# Mutating a minibinder against an Lcl C-terminal domain-containing protein

The target was an Lcl C-terminal domain-containing protein from *Arenicella chitinivorans*, possibly a single domain of it.

Target sequence: MRILLTLLFVFTSLNFAMANEVFIDNDDQTITDVVTGLTWQKAKPSTPLSFPAALQACTNLELGGHRDWRLPEVKELLSIVDFKRYDPAINTLYFPSTSGLYWMQTSDNGSVKRRILKTRYGSISEIIEMGNPYYNAVLNFRCVR

The site consisted largely of loops, including target S99–G100 and the stretch from G131 to N140, together with strand residues L101 and K118 and helical residues R120 and Y121. The binder was a 64-residue miniprotein that met this surface with its first and third helices.

Starting binder: MSLDEISAELGNLVRQLYVADDDGDEEKMEEIIEQIKELLEVAKQKPGSEKTVYLIEEDLKEFQ

Predicted structure:
Amino acid sequence: MRILLTLLFVFTSLNFAMANEVFIDNDDQTITDVVTGLTWQKAKPSTPLSFPAALQACTNLELGGHRDWRLPEVKELLSIVDFKRYDPAINTLYFPSTSGLYWMQTSDNGSVKRRILKTRYGSISEIIEMGNPYYNAVLNFRCVR
Amino acid sequence: MSLDEISAELGNLVRQLYVADDDGDEEKMEEIIEQIKELLEVAKQKPGSEKTVYLIEEDLKEFQ
């Protein structure tokens, strides 16, 4: 039964090689990250928005039969950054149109605060407070659920 | 222009720089970088501009 053992070995080798990052294109404009269990909007919205408007746009999004979308937290958006690539830093094999500045949220003492992913090198801004050059900026975003 | 207005315009120019870079429009990028540098010199004349200047200059380094 040498053929059966060979097929089993090849199958296990393929599974091991695919374990590093696994994204599934759901063919409904959503991408599921198997490692984190998160589902992402595949194409970023074409219209950049202010931070409050981006929060609302994700809350209002109806996509892939779902209505529970939100603006990603910092750790969530970082999970789709490919640090082995630096221009663009987001994994472009699964996420088209990934360049630019992206809104993220973080919680600070029960308040939602704004941060920016800068995709050129995958760097994260400080918390954006009033007076910062980006406070009223209109930036890219990508919703998650 | 107040420092707050200059700061907001600098942020807007950096956003436009990212868009031009994504489009592969090298001529537009050079124009925007020059505009940022000119506006930074104006910002430096304003008291309290140090953080704004630092943040924008750090962002420009990504395009060198």

All structures and binding outcomes here were computed, and none came from measurement. Each mutant was made from, and compared with, the best design so far, called the template.

## L55->Y

Binder L55, in helix 3, grazed target E126, N132 and P133. With tyrosine there, the mutant was predicted to bind more weakly and was dropped. It had no reliable pose, so its contacts could not be read, but the rigid ring may have fitted poorly where leucine sat.

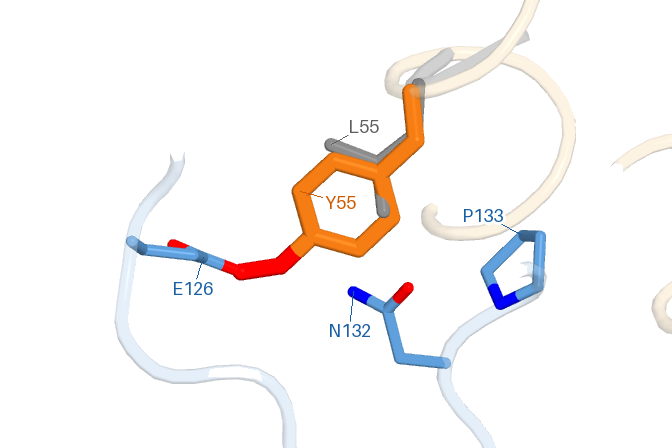
L55->Y near target E126, N132 and P133, with the old side chain gray, the new one orange and target residues blue. Throughout, dashed lines are the polar contacts of just the one model drawn; the text goes by what most predictions agree on, which may be fewer bonds.

## A8->I and Y18->T

In helix 1, binder A8 lightly touched target P133, while Y18 lay against target G100, L101 and R120. Predicted affinity fell sharply, and neither mutation was kept. The complex could not be modelled with confidence. Losing the broad tyrosine ring was a plausible cause, although the pairing left the blame unassigned.

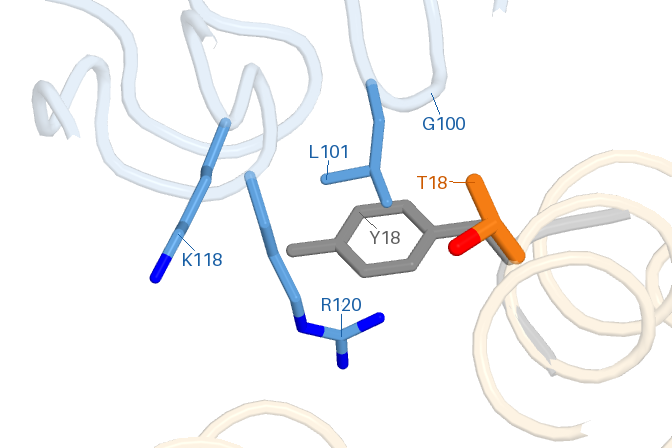
Y18->T, laid onto the template's pose, with target G100, L101, K118 and R120.

## A8->N and V19->E

Binder A8 had only its slight contact with target P133, and V19, also in helix 1, had no stable partner. The modelled interaction got stronger, and this mutant became the template. N8 brushed target P133 and N136, and E19 just reached target P48. Polar side chains may have suited these edge positions, but such faint contacts explained little, and neither mutation could be credited alone.

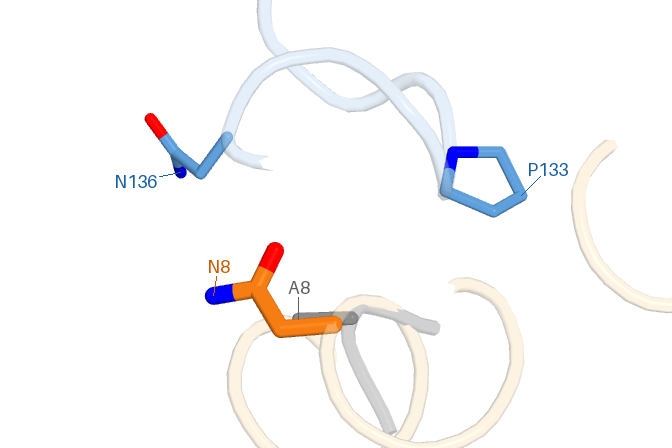
A8->N beside target P133 and N136.

## G11->A

Binder G11, midway along helix 1, made marginal contact with target P133 and Y134. Alanine was predicted to boost binding and was carried forward. A11 packed against target Y134, and further contacts appeared between binder R15 and target P48, binder Y18 and target R120, and binder I56 and target Y134. The methyl group probably filled a small gap, and alanine also stabilizes helices better than glycine.

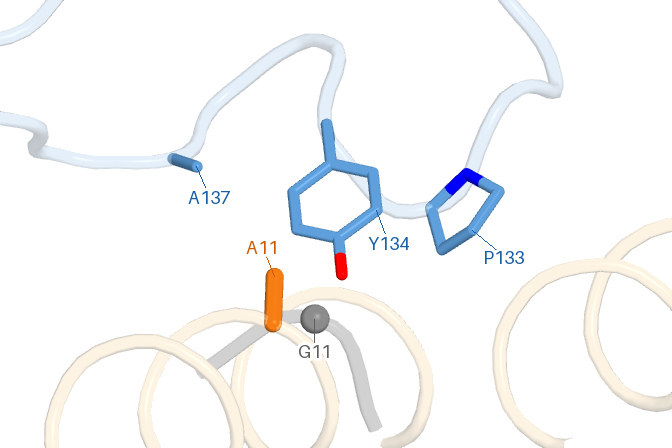
G11->A with target P133, Y134 and A137.

## Y18->V

Binder Y18 rested on target G100, L101 and R120. This mutation was predicted to diminish binding greatly, so the template stood. No dependable pose emerged. Valine is hydrophobic but short and branched, and it presumably could not span the surface that the ring had covered.

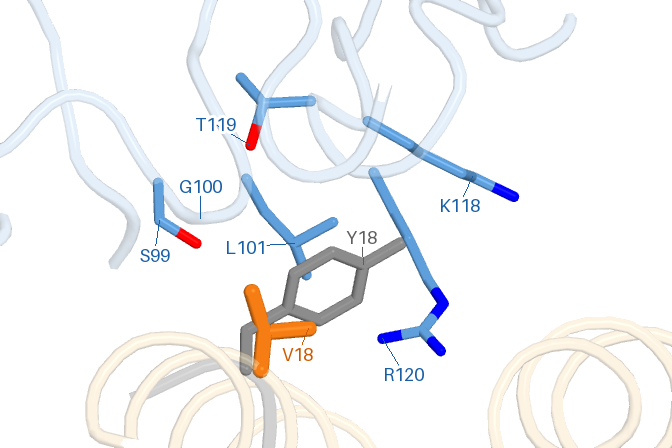
Y18->V, overlaid on the template's pose, with target S99–L101 and K118–R120.

## R15->N

Binder R15, in helix 1, lay along target P48, V138 and L139 and hydrogen-bonded to the V138 backbone. Predicted affinity fell with asparagine, which was not retained. N15 hydrogen-bonded to the backbone of target L101 and packed against L101 and L139, but no longer against P48. Binder N12 and E19 gained hydrogen bonds to the target's V138 backbone and N140, respectively, and binder Y18 reached target K118. These gains apparently did not offset having a small polar group on a largely nonpolar patch.

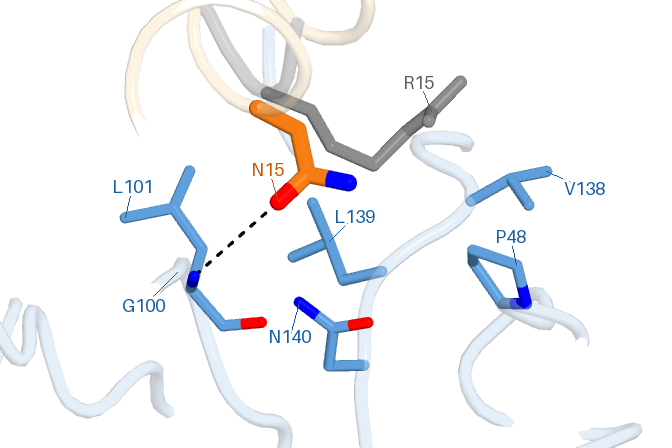
R15->N among target P48, G100, L101, V138, L139 and N140.

## R15->F

The same binder arginine, with its contacts to target P48, V138 and L139, was changed to phenylalanine. The mutant was predicted to bind much more tightly and became the template. F15 nestled against target P48, L101, L139 and N140. Binder Y18 also gained target K118, and binder E19 hydrogen-bonded to target N140. Both side gains had appeared with asparagine too, so the likelier explanation was the ring itself, which covered the nonpolar patch without burying a charge.

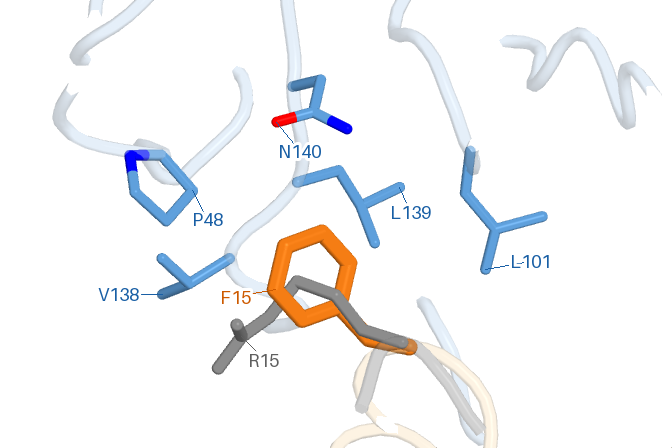
R15->F among target P48, L101, V138, L139 and N140.

## S7->T and Y18->Q

Binder S7, early in helix 1, sat against target P133, and Y18 now spanned target G100, L101, K118 and R120. The modelled interaction got far weaker, and both mutations were discarded. The pose was too uncertain to interpret. Given the valine result, loss of the ring was the main suspect, though T7 could have contributed.

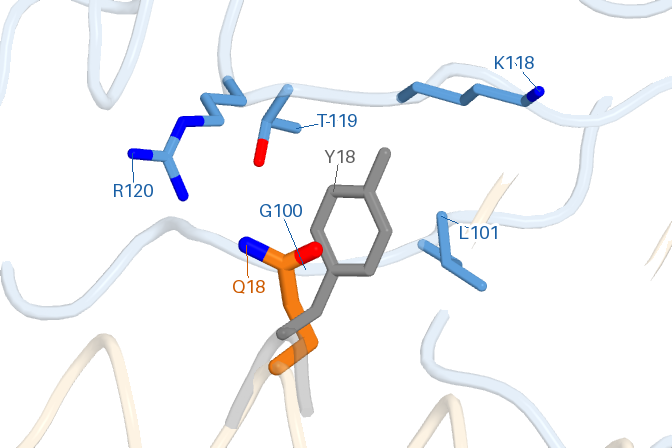
Y18->Q with target G100, L101, K118, T119 and R120.

## M29->K

Binder M29, in helix 2, made no lasting contact with the target. Predicted affinity stayed about the same, and the template was unchanged. K29 came near the like charge of target R120, but a flexible lysine outside the packed interface could probably avoid much repulsion.

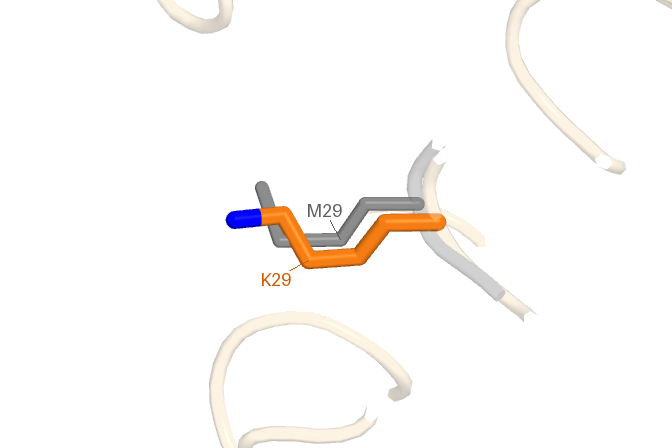
M29->K, with no target residue close enough to be drawn.

## F15->I

Binder F15 contacted target P48, L101, L139 and N140. Isoleucine was predicted to diminish binding, so phenylalanine stayed. I15 packed only against target L139, and the links from binder Y18 to target K118 and binder E19 to target N140 disappeared. New contacts from binder A11 to target P133 and binder E62 to target S123 did not compensate. The patch seemed to need breadth as well as hydrophobicity.

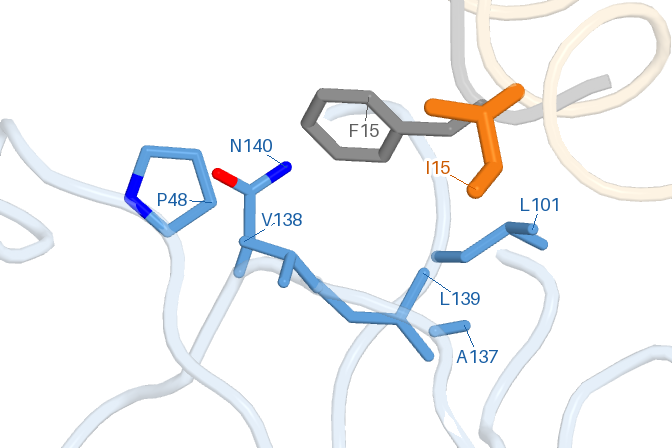
F15->I with target P48, L101 and A137–N140.

## N8->D

Binder N8 skimmed target P133 and N136. The aspartate mutant was predicted to bind about as tightly and was not adopted. D8 made the same light contacts, suggesting that this position was exposed enough to tolerate a charge.

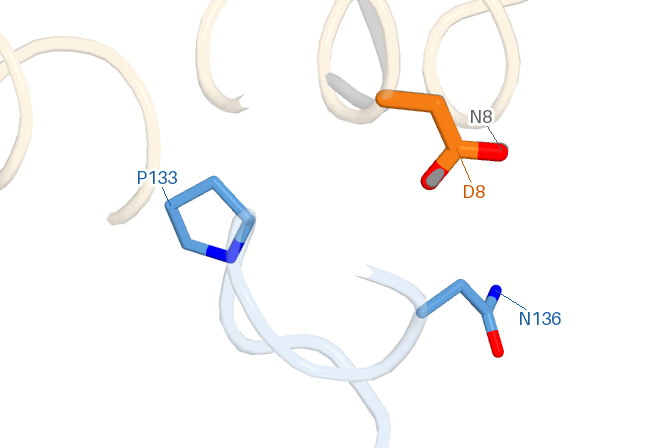
N8->D beside target P133 and N136.

## Y18->D

Binder Y18 covered target G100, L101, K118 and R120. Predicted affinity fell steeply with aspartate, and tyrosine was retained. D18 hydrogen-bonded to the backbone of target G100, but the ring's packing was gone, as was the bond from binder E19 to target N140. Despite the nearby lysine and arginine, a negative charge was no substitute. The tyrosine probably worked by lying across their long side chains and the neighbouring leucine.

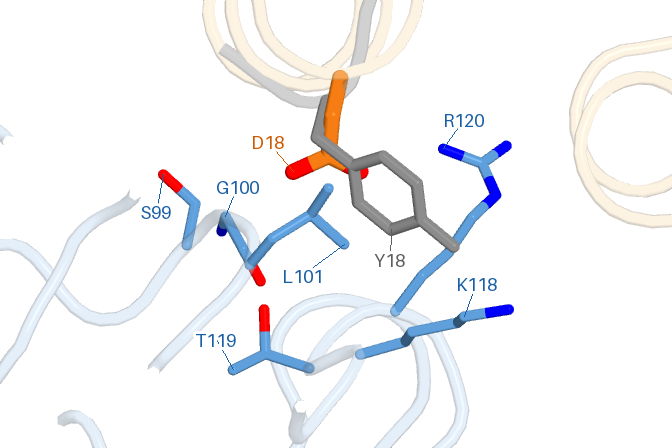
Y18->D with target S99–L101 and K118–R120.

## E5->D and E62->S

Binder E5, in helix 1, had no consistent target contact. E62, near the end of helix 3, made a backbone hydrogen bond to target R120 and leaned on target Y121. The modelled interaction was essentially unchanged, and the template remained. D5 stayed clear of the target, while S62 kept the glutamate's contacts and added a backbone hydrogen bond to target Y121. Bonds made through the main chain probably depended little on the side chain.

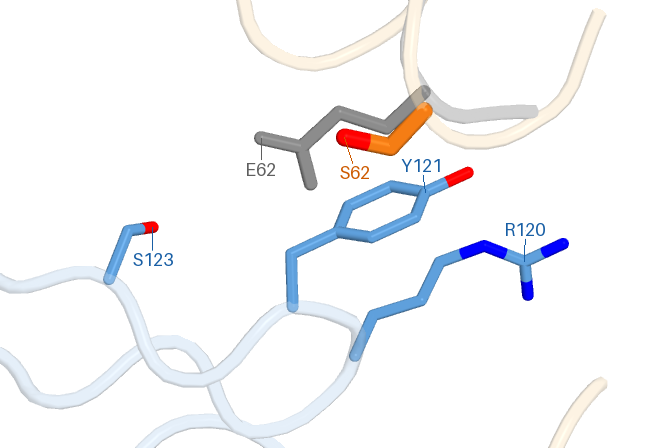
E62->S with target R120, Y121 and S123.

## F63->L

Binder F63, at the end of helix 3, packed against target R120. The leucine mutant was predicted to bind more weakly and was set aside. L63 contacted target Y121 instead, and although binder D21 now packed against target R120, binder E62 lost its backbone bond to that residue. An aromatic face may have suited the arginine better and helped hold the helix end in place.

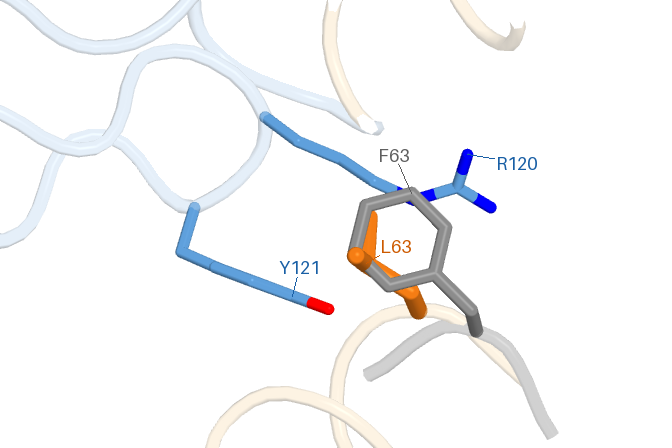
F63->L with target R120 and Y121.

## V14->F

Binder V14, in helix 1, sat against target Y134. Phenylalanine made the modelled interaction weaker and was not kept. F14 still touched target Y134, but binder F15 lost target L101, and binder E62 lost its backbone bond to target R120. The extra bulk likely nudged the binder out of its fit.

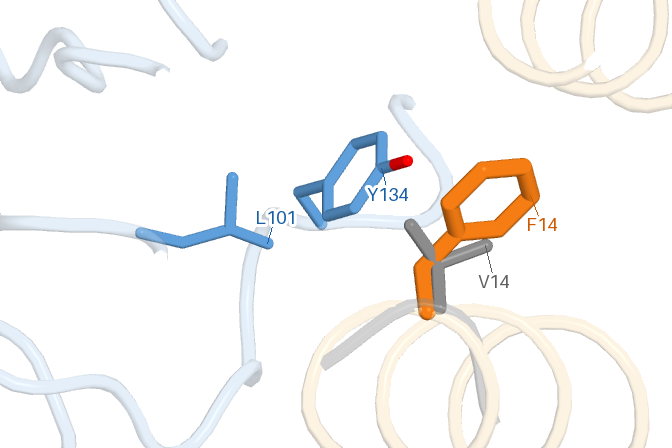
V14->F with target L101 and Y134.

## L55->D

In the current template, binder L55 packed against target P133. Predicted affinity fell with aspartate, so leucine remained. D55 gave up that packing and placed a negative charge near target E126. Together with the tyrosine result, this suggested a preference for a medium-sized nonpolar side chain.

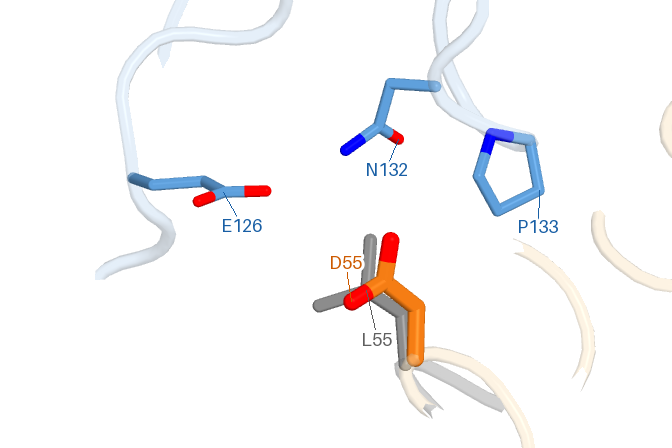
L55->D near target E126, N132 and P133.

## The final design

The best design carried A8->N, G11->A, R15->F and V19->E. It was predicted to bind much more tightly than the starting binder, with a confidently modelled interface.

Final binder: MSLDEISNELANLVFQLYEADDDGDEEKMEEIIEQIKELLEVAKQKPGSEKTVYLIEEDLKEFQ

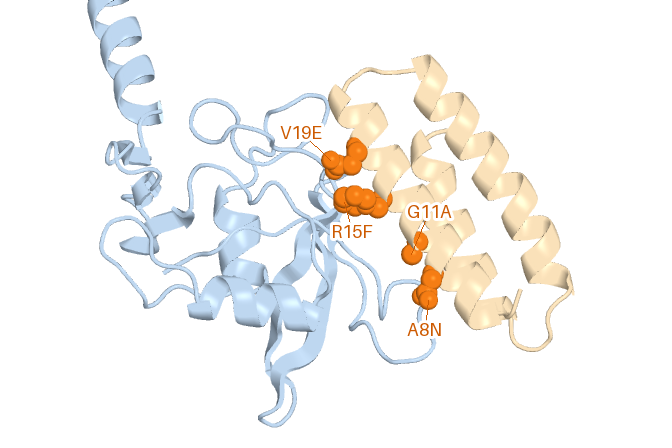
The whole final complex, with the target pale blue, the binder pale orange and side chains that differ from the start as orange spheres.

## What the target wanted from a binder

The predictions favored two aromatic side chains on helix 1: F15 on target P48, L101, L139 and N140, and Y18 across target G100, L101, K118 and R120. Every mutant lacking Y18 fared far worse. On helix 3, aromatic F63 was preferred to leucine against target R120.

Around target P133 and Y134, the predictions favored small to medium nonpolar side chains: binder A11, V14 and L55, alongside the unmutated I56. Polar contacts completed the interface, with salt bridges from binder D21, K51 and D59 to target R120, E126 and K118, respectively, and hydrogen bonds from binder E19, D22 and D59 to target N140, S99 and Y134. Of these residues, only E19 came from a mutation, and none was tested alone. Binder positions 5, 8, 29 and 62 appeared tolerant of the polar substitutions described.

The predictions argued against smaller side chains at binder positions 15, 18 and 63, aromatic bulk at 14 or 55, glycine at 11, and an acidic residue at 55 beside target E126.